Q: What are we starting with?

A: An antibody Fv modelled against a YafQ family toxin, part of a type II toxin-antitoxin system from Pseudomonadota.

Target: MRTIKRSSQFKTDYKRELKGSHAKTLDADLRAAITLLASDSQLPEHYREHALTRNWGAAGDIHIHPDLVLIYAKPVDKGKGHKDLQILRLERIGSHSDLKL

Starting design: VH: EVQLQESGPSLVKPSQTLSLTCSVTGDSVSKREWSWIRKFPGNKLEYMGYISSNGKTNYHPSLKSRISITRDTSKNQYYLQLNSVTTEDTATYYCASGDLDVWGAGTTVTVSS VL: DIVLTQSPATLSVTPGDSVSLSCRASQSLMFFIHWYQQKSHESPRLLIKYELDLESGIPSRFSGSGSGTDFTLSINSVETEDFGMYFCQQDDDELFTFGGGTKLEIK

Folding the sequences together gives this model.
């Protein structure tokens, strides 16, 4: 399972979403999504139905709900003949409007 | 396989500087985040701080004025320096990976006159 | 600072008993909590990451649960090698904190 890192912007986004329309299910939704991403598991099809193609093309994205988008990165720390450090970085969470998509 | 080993003095006098070395094998010290943790008598663990892969450091606020964490990529080592020690700094000191999944064996440091 | 309060401080059991160790956080952590075992004269050993994720090589009798501020480490049918100290650790802040620990000892 990848080591999970969170950007400062993700932490701010998360606090906003705790006051949003998904607040009641947010922690369960995030755990399910993050677990799949961190284990490199197959994602549900609905996560990909509205995939971003432009403003976030360098980062991965999933739609946990139609208007709840998780933006992430999977950087790899590789040394010659040393440990492969696998990271999942959580960059943003929010609606299309809040993330300016 | 990553292995960590602490080295340094077991006895330091009050007001002196405690200096410890962590030797890293099986990975590059410049490629990961590395931490120092200490365990006081009575089994209280304190996270002291870290050095990131890009050399950024972050320290526990109570230690911020006295602590320094550095590294030497040519020796594949990173270091703890704790200035102006008191008897309250007596502890077992551990180096560890940034996600705390790999720990050194620990080194016990006594601060006593 | 995020404070983690572990209870009980000491838990005395007979091998074969099932036990639960509590860790309470001063603020919500989501699931950014980890559990460690430390036996006498050994370094801490990571048992569980992110509340639920059992580390490779850890027996399945260990499990975690939680609710954002209240977290539990469970050991189903304690074995003699399980006696020692257990610590929770928060990962919500880059500057980690640990609970005060629970000593699991033979009755």
């Amino acid at each position: 399972m990848r080591t999970i890192k969170r950007s400062s912007q993700f932490k701010t986004d998360y606090k906003r979403e705790l006051k949003g329309s998904h607040a009641k299910t947010l922690d369960a939704d995030l755990r399910a999504a993050i677990t799949l991403l961190a284990s490199d598991s197959q994602l549900p099809e609905h996560y990909r139905e509205h995939a971003l193609t432009r403003n976030w093309g360098a980062a991965g994205d999933i739609h946990i709900h139609p208007d709840l988008v998780l933006i992430y990165a999977k950087p790899v720390d590789k040394g010659k003949g040393h440990k492969d450090l696998q990271i999942l970085r959580l960059e943003r969470i929010g609606s299309h409007s809040d993330l300016k998509l | 396989e990553v292995q960590l080993q602490e080295s340094g003095p077991s006895l330091v006098k009050p007001s002196q500087t405690l200096s410890l070395t962590c030797s890293v094998t099986g990975d590059s010290v410049s490629k990961r985040e590395w931490s120092w943790i200490r365990k006081f008598p009575g089994n209280k663990l304190e996270y002291m701080g870290y050095i990131s892969s890009n050399g950024k450091t972050n320290y526990h606020p109570s230690l911020k004025s006295r602590i320094s964490i550095t590294r030497d990529t040519s020796k594949n080592q990173y270091y703890l320096q704790l200035n102006s020690v008191t008897t309250e700094d007596t502890a077992t000191y551990y180096c560890a990976s940034g996600d705390l999944d790999v720990w050194g064996a620990g080194t016990t440091v006594t601060v006593s006159s | 600072d995020i404070v983690l309060t572990q209870s009980p401080a000491t838990l005395s059991v007979t091998p074969g008993d099932s036990v639960s160790l509590s860790c309470r956080a001063s603020q919500s952590l989501m699931f950014f909590i980890h559990w460690y075992q430390q036996k006498s004269h050994e370094s801490p050993r990571l048992l569980i990451k992110y509340e639920l994720d059992l580390e490779s090589g850890i027996p399945s009798r260990f499990s975690g649960s939680g609710s954002g501020t209240d977290f539990t480490l469970s050991i189903n049918s304690v074995e003699t090698e399980d006696f020692g100290m257990y610590f929770c650790q928060q990962d919500d802040d880059e500057l980690f904190t640990f609970g005060g620990g629970t000593k699991l000892e033979i009755k």

Every structure here is computed, and each verdict comes from a predicted interface score, not a measured affinity. Numbering is sequential along each chain, with H: marking heavy-chain residues, L: light-chain residues, and no prefix the target's.

Q: How does it sit?

A: The light chain makes most of the contact. CDR-L1 and CDR-L2 cover the strand carrying I4 and R6 and a helical surface including Y14, L30, R31 and I34, while CDR-L3 reaches R6 and K11. The heavy chain meets T3, K5 and L85.

Q: The first design has G to Y at position H:26, D to S at H:99 and F to L at L:31. H:G26 has no stable contact, H:D99 hydrogen-bonds to T3, and L:F31 rests on R31 and I34. Favourable or unfavourable?

A: Neither; it is predicted neutral, so the start remains the current lead. The pose shifts, H:Y26 stays clear, and H:S99 grazes K80 and G81. L:L31 keeps both partners, suggesting an aliphatic side chain can serve there.

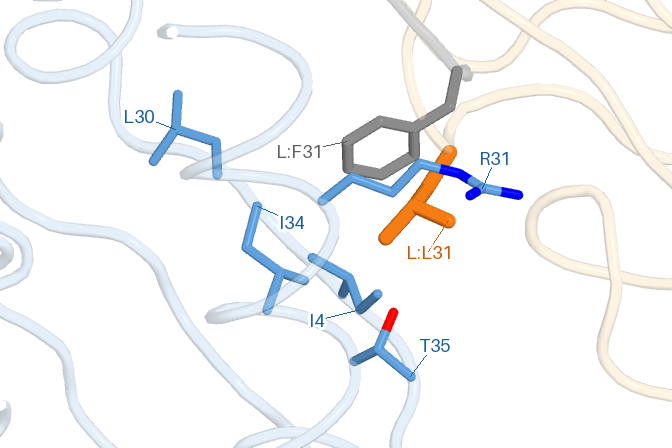
F to L at L:31 beside I4, L30, R31 and I34, with the old side chain gray, the new one orange and target residues blue. Throughout, dashed lines are the polar contacts of just the one model drawn; a bond that most other predictions lack is treated as absent in the text.

Q: H:G98, in CDR-H3, makes no lasting contact. Does G to D at position H:98 enhance binding?

A: No, predicted binding is essentially unaltered, and the lead stays. The aspartate finds no partner. H:E33 loses its salt bridge to K5, which hints that this pair contributes little.

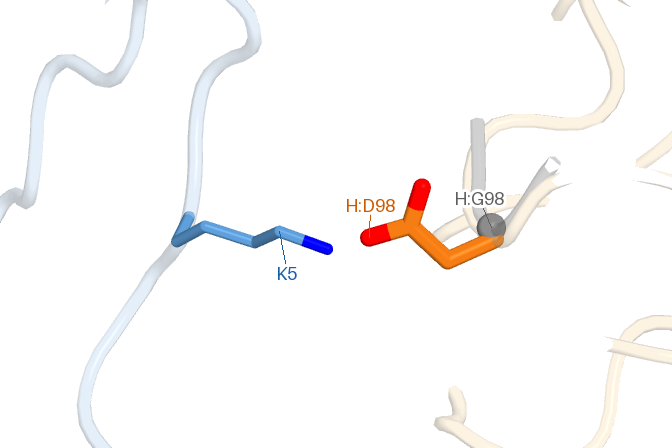
G to D at H:98, with target K5.

Q: Rate F to N at position L:31, replacing the ring against R31 and I34: helps, hurts or neutral?

A: It is predicted to hurt badly, and no reliable pose emerges. A small polar amide is probably poor cover for I34 and the hydrocarbon stem of R31.

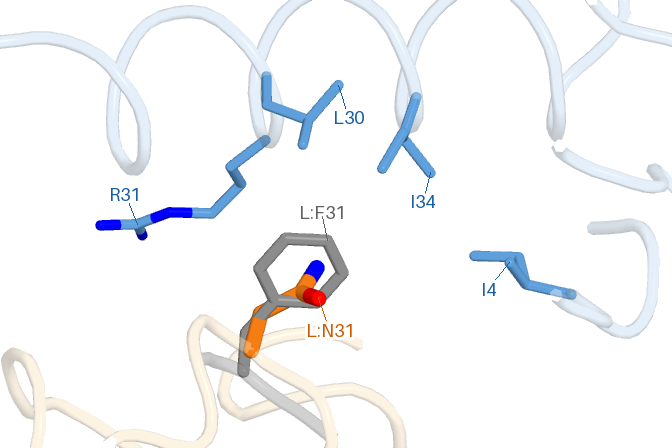
F to N at L:31, near I4, L30, R31 and I34.

Q: Next come S to T at position H:28 and Y to I at L:50. H:S28 brushes H82; L:Y50 lies against M1 and I4, hydrogen-bonds to the I4 backbone, and bonds to R31 through its own backbone. Are they favourable?

A: The prediction is unfavourable. The pose shifts, H:T28 has no stable contact, and L:I50 only skims M1 and I4. Losing tyrosine's packing and hydrogen bonds is the likelier cause, though neither mutation is isolated.

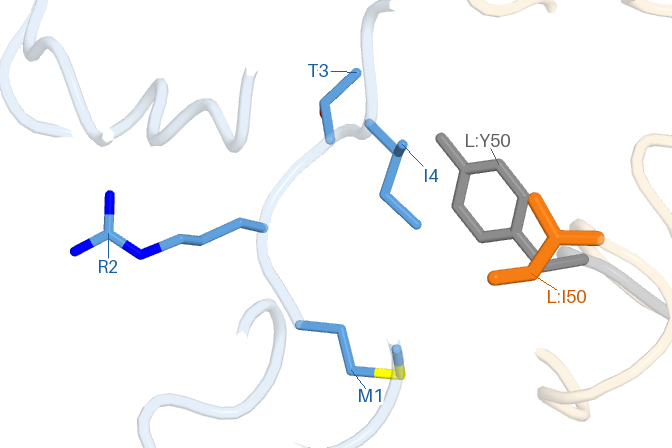
Y to I at L:50, beside target residues M1 through I4.

Q: Take D to I at position H:27, M to R at L:30 and F to Y at L:32. H:D27 grazes H82, L:M30 sits on Y14 and L30, and L:F32 on I4 and R6. Does binding improve?

A: No, predicted binding falls sharply, with no trustworthy pose to inspect. Both light-chain mutations add polar groups at packing positions, which may be costly, but blame cannot be divided.

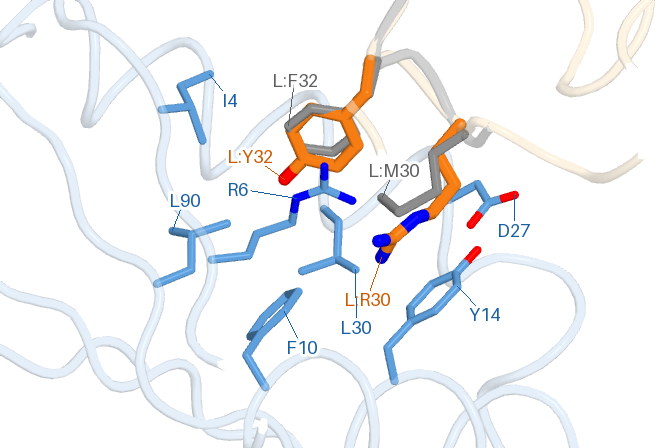
M to R at L:30 and F to Y at L:32, overlaid on the earlier pose near I4, R6, Y14 and L30.

Q: L:E51, in CDR-L2, forms a salt bridge with R31. How does E to A at position L:51 rate?

A: It helps in the prediction and becomes the current lead. Alanine hardly reaches R31, and L:S28 gains a hydrogen bond to Y14. Perhaps glutamate's bulk or desolvation costs more than its salt bridge returns.

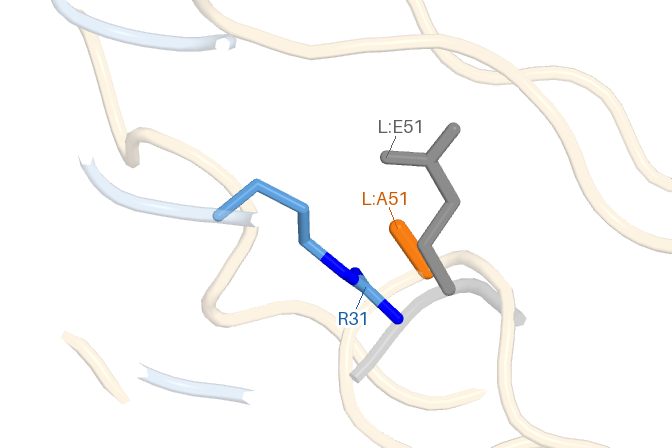
E to A at L:51, with target R31.

Q: H:K31, in CDR-H1, just brushes D77. Is K to R at position H:31 favourable or unfavourable?

A: It looks neutral in the model and is not kept. Arginine grazes G81 and K83 instead, preserving the charge and apparently adding little.

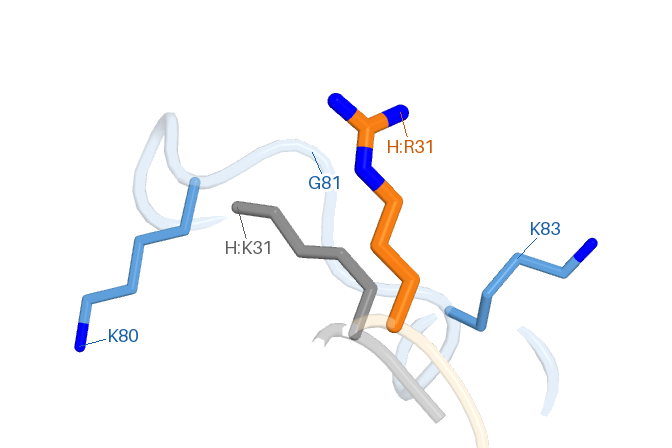
K to R at H:31, near K80, G81 and K83.

Q: Consider E to R at position H:33 with M to F at L:30. H:E33 now has no regular partner, while L:M30 packs against F10, Y14 and L30. Does this enhance binding?

A: Yes, predicted binding improves, and both mutations enter the current lead. L:F30 spans Y14, D27, L30, R31 and I34, and L:F31 picks up I4. H:R33 makes no stable contact, so the broad ring lying across the helices is the plausible, though unproven, source.

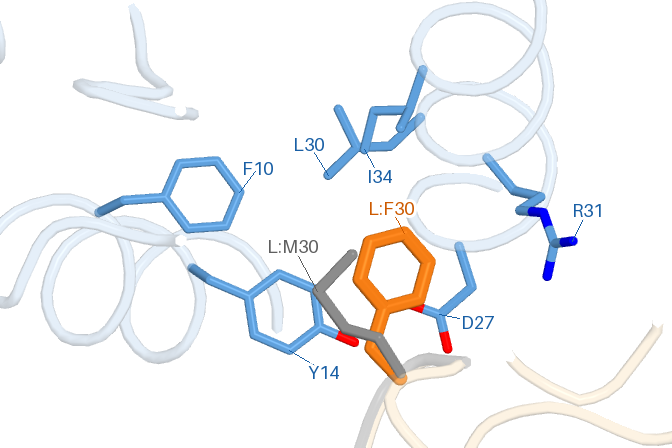
M to F at L:30, among F10, Y14, D27, L30, R31 and I34.

Q: L:D92, in CDR-L3, holds K11 through a salt bridge and a backbone hydrogen bond. Does D to E at position L:92 help or hurt?

A: It is predicted to hurt. The backbone bond survives, but the salt bridge moves to R6. The longer side chain may place the same charge less well.

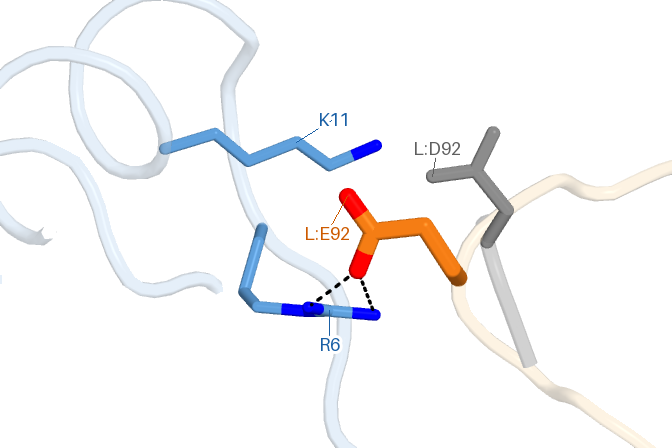
D to E at L:92, with R6 and K11.

Q: What about K to R at position H:31 with D to N at H:99? The old residues lightly touch K80 and L85, respectively. Favourable?

A: Unfavourable, as computed. H:R31 packs against H82 and hydrogen-bonds to it, while H:N99 grazes T3. The contacts do not explain the decline, although removing an acid near a lysine-rich surface might contribute.

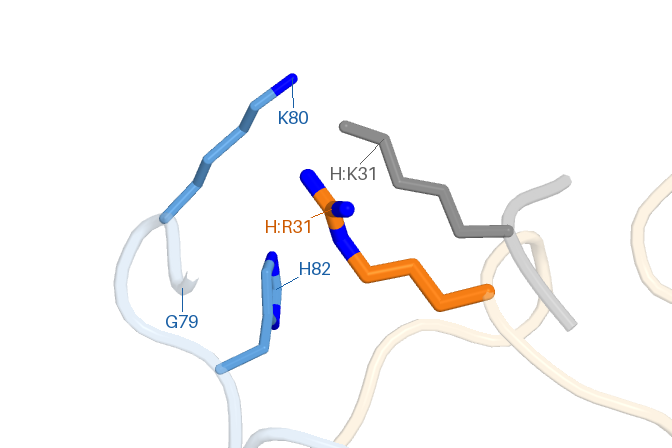
K to R at H:31, near G79, K80 and H82.

Q: Now F to V at position L:32 and Y to F at L:50. L:F32 covers I4 and R6, and L:Y50 hydrogen-bonds with I4 and R31. Is binding enhanced?

A: No, it is predicted to be much weaker. L:V32 reaches only I4, and L:F50 packs on M1 and I4 without either hydrogen bond. The pose shifts, drawing L:F30 off D27 and R31. New heavy-chain bonds to D84 apparently cannot offset the lost ring and hydroxyl.

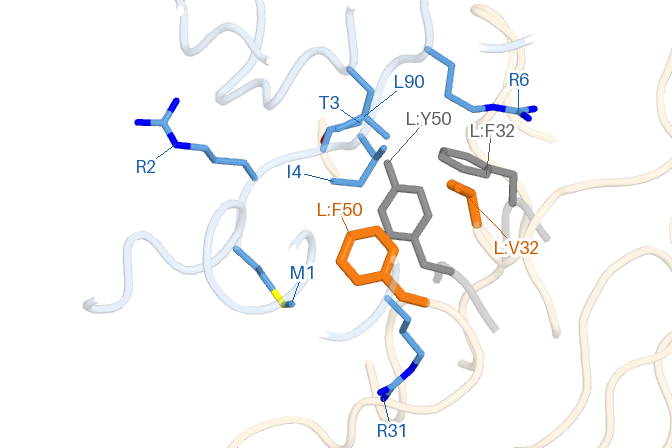
F to V at L:32 and Y to F at L:50, near M1, I4, R6 and R31.

Q: Rate G to A at position H:26, S to N at L:28 and D to G at L:93. H:G26 is contact-free, L:S28 skims Y14 and L18, and L:D93 forms salt bridges with R6 and K11 and bonds to the R6 backbone.

A: They hurt greatly in the prediction, and the Fv adopts another pose. H:A26 stays clear, L:N28 brushes K15, and L:G93 grazes T3, I4 and K5. Removing the acidic anchor is the main suspect, though it is not tested alone.

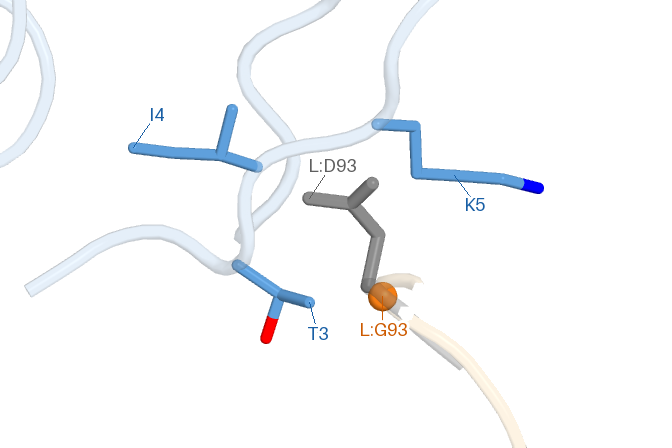
D to G at L:93, with the old binder overlaid on the new pose near T3, I4 and K5.

Q: Another design has D to N at position H:27, R to Y at H:32 and Y to W at L:50. H:D27 has no stable contact, H:R32 grazes K80, K83 and L85, and L:Y50 bonds with I4 and R31. Favourable or unfavourable?

A: Strongly unfavourable, by prediction. H:N27 bonds to the H82 backbone and H:Y32 settles against the surrounding loop, but the pose shifts. L:W50 packs on T3 and I4 without tyrosine's hydrogen bonds, a loss that may outweigh those gains.

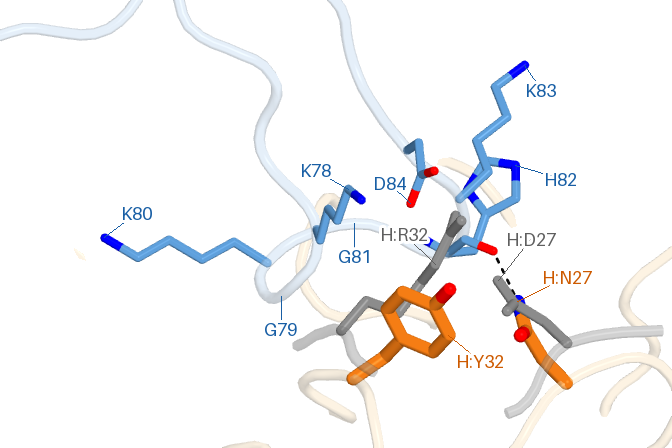
D to N at H:27 and R to Y at H:32, beside the K78 to D84 stretch.

Q: Does binding improve with D to R at position H:27, Y to K at L:50 and D to Q at L:53? H:D27 is unengaged, L:Y50 holds I4 and R31, and L:D53 forms a salt bridge with R31.

A: No, modelled binding drops steeply. H:R27 finds no partner, L:K50 keeps its R31 bond and I4 packing but loses the I4 hydrogen bond, and L:Q53 scarcely meets R31. Added positive charge near R31 could compound these losses.

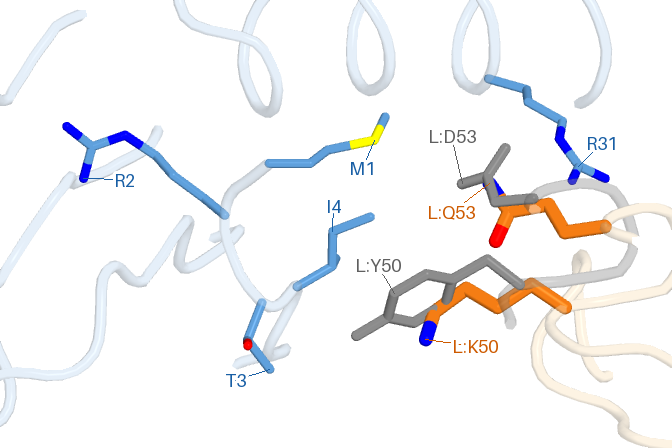
Y to K at L:50 and D to Q at L:53, near M1, I4 and R31.

Q: Framework residue L:K49 brushes T3, and L:L52 leans on R31. How do K to R at position L:49 and L to I at L:52 rate?

A: Neutral in the prediction, so the lead is unchanged. Both conservative replacements keep the same contacts, which probably explains the tie.

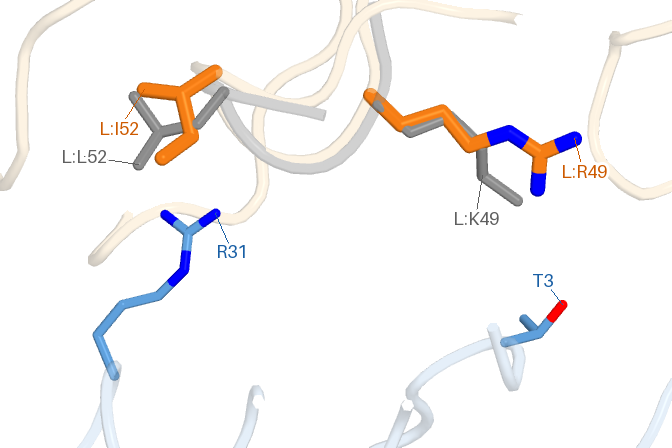
K to R at L:49 and L to I at L:52, with T3 and R31.

Q: L:A51 hardly reaches R31. Is A to I at position L:51 favourable?

A: It is predicted to be very unfavourable. Isoleucine still only grazes R31, and L:D92 gains a backbone bond to R6, so the contacts offer no explanation. Since alanine also beats glutamate, this loop position may need a small residue.

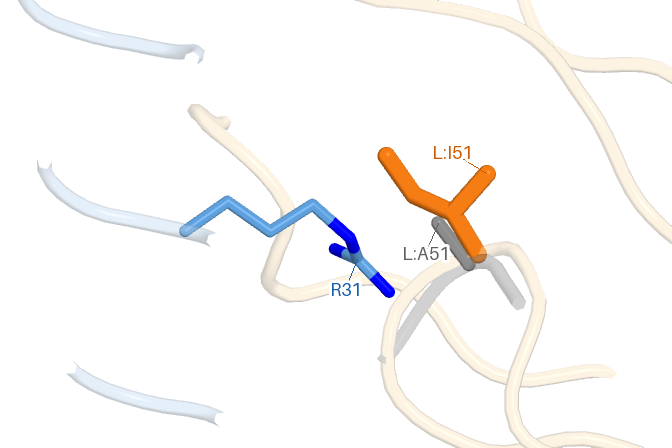
A to I at L:51, with target R31.

Q: Combine K to R at position H:31, D to N at H:99 and F to M at L:31. The heavy-chain residues graze K80 and L85, and L:F31 contacts I4, R31 and I34. Is binding enhanced?

A: Yes, predicted binding improves, and all three join the current lead. H:R31 packs against K80, H:N99 brushes T3, L:M31 keeps R31 and I34, and L:D93 gains K5. The heavy-chain pair alone does worse on the same lead, so methionine makes the difference. Its flexible, nonpolar chain may fit better beside L:F30.

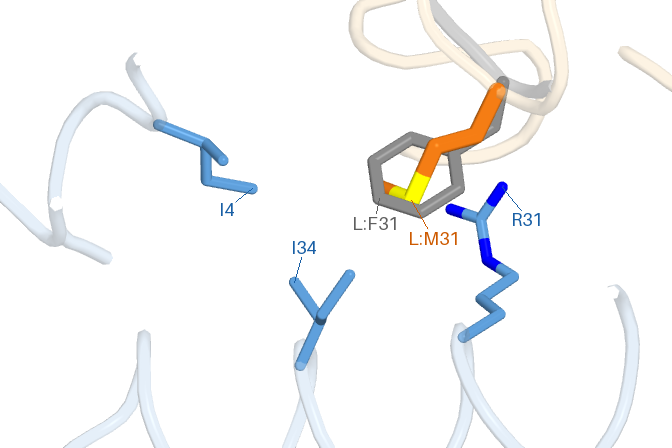
F to M at L:31, near I4, R31 and I34.

Q: L:F32 rests on I4 and R6. Rate F to Y at position L:32 alone.

A: It is predicted to hurt severely. Tyrosine keeps both partners and L:D92 gains a salt bridge to R6, but L:D93 loses its packing on K5 and R6 and its bond to the R6 backbone. The added hydroxyl may disturb that arrangement.

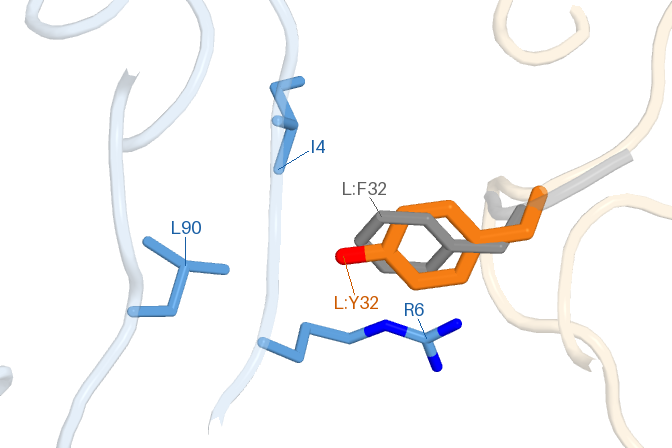
F to Y at L:32, beside I4, R6 and L90.

Q: Which design comes out best?

A: The one carrying H:R31, H:R33, H:N99, L:F30, L:M31 and L:A51. Its modelled interface is confident, and it is predicted to bind far better than the start.

Final design: VH: EVQLQESGPSLVKPSQTLSLTCSVTGDSVSRRRWSWIRKFPGNKLEYMGYISSNGKTNYHPSLKSRISITRDTSKNQYYLQLNSVTTEDTATYYCASGNLDVWGAGTTVTVSS VL: DIVLTQSPATLSVTPGDSVSLSCRASQSLFMFIHWYQQKSHESPRLLIKYALDLESGIPSRFSGSGSGTDFTLSINSVETEDFGMYFCQQDDDELFTFGGGTKLEIK

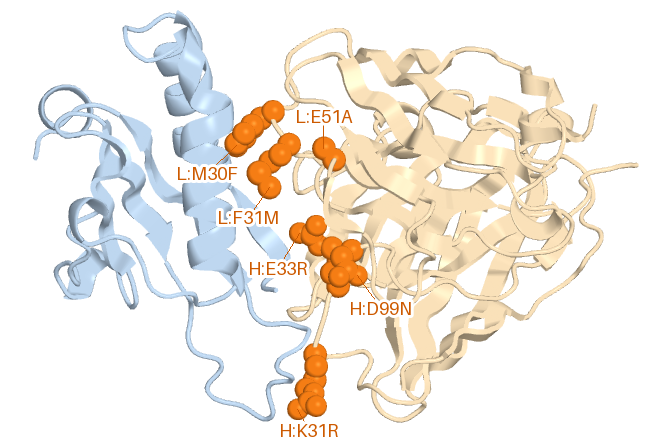
The final complex, with the target pale blue, the binder pale orange and side chains that differ from the start as orange spheres.

Q: What does this target want from a binder?

A: The predictions favour nonpolar cover for its helices: phenylalanine at L:30 across Y14, L30 and I34, with methionine at L:31 against R31 and I34. Along the strand, they favour phenylalanine at L:32 and tyrosine at L:50, which both packs and hydrogen-bonds. Every design replacing that tyrosine fares worse, though always with other mutations present.

They also favour aspartates at L:92 and L:93 facing R6 and K11, and at L:53 facing R31, although only L:92 is tested alone. L:51 does best small.

They argue against asparagine at L:31, a hydroxyl at L:32, a longer acid at L:92 and bulk at L:51. Heavy-chain contacts seem secondary: H:R33 even ends up near like-charged K5, and new contacts around H82 do not make up for losses elsewhere.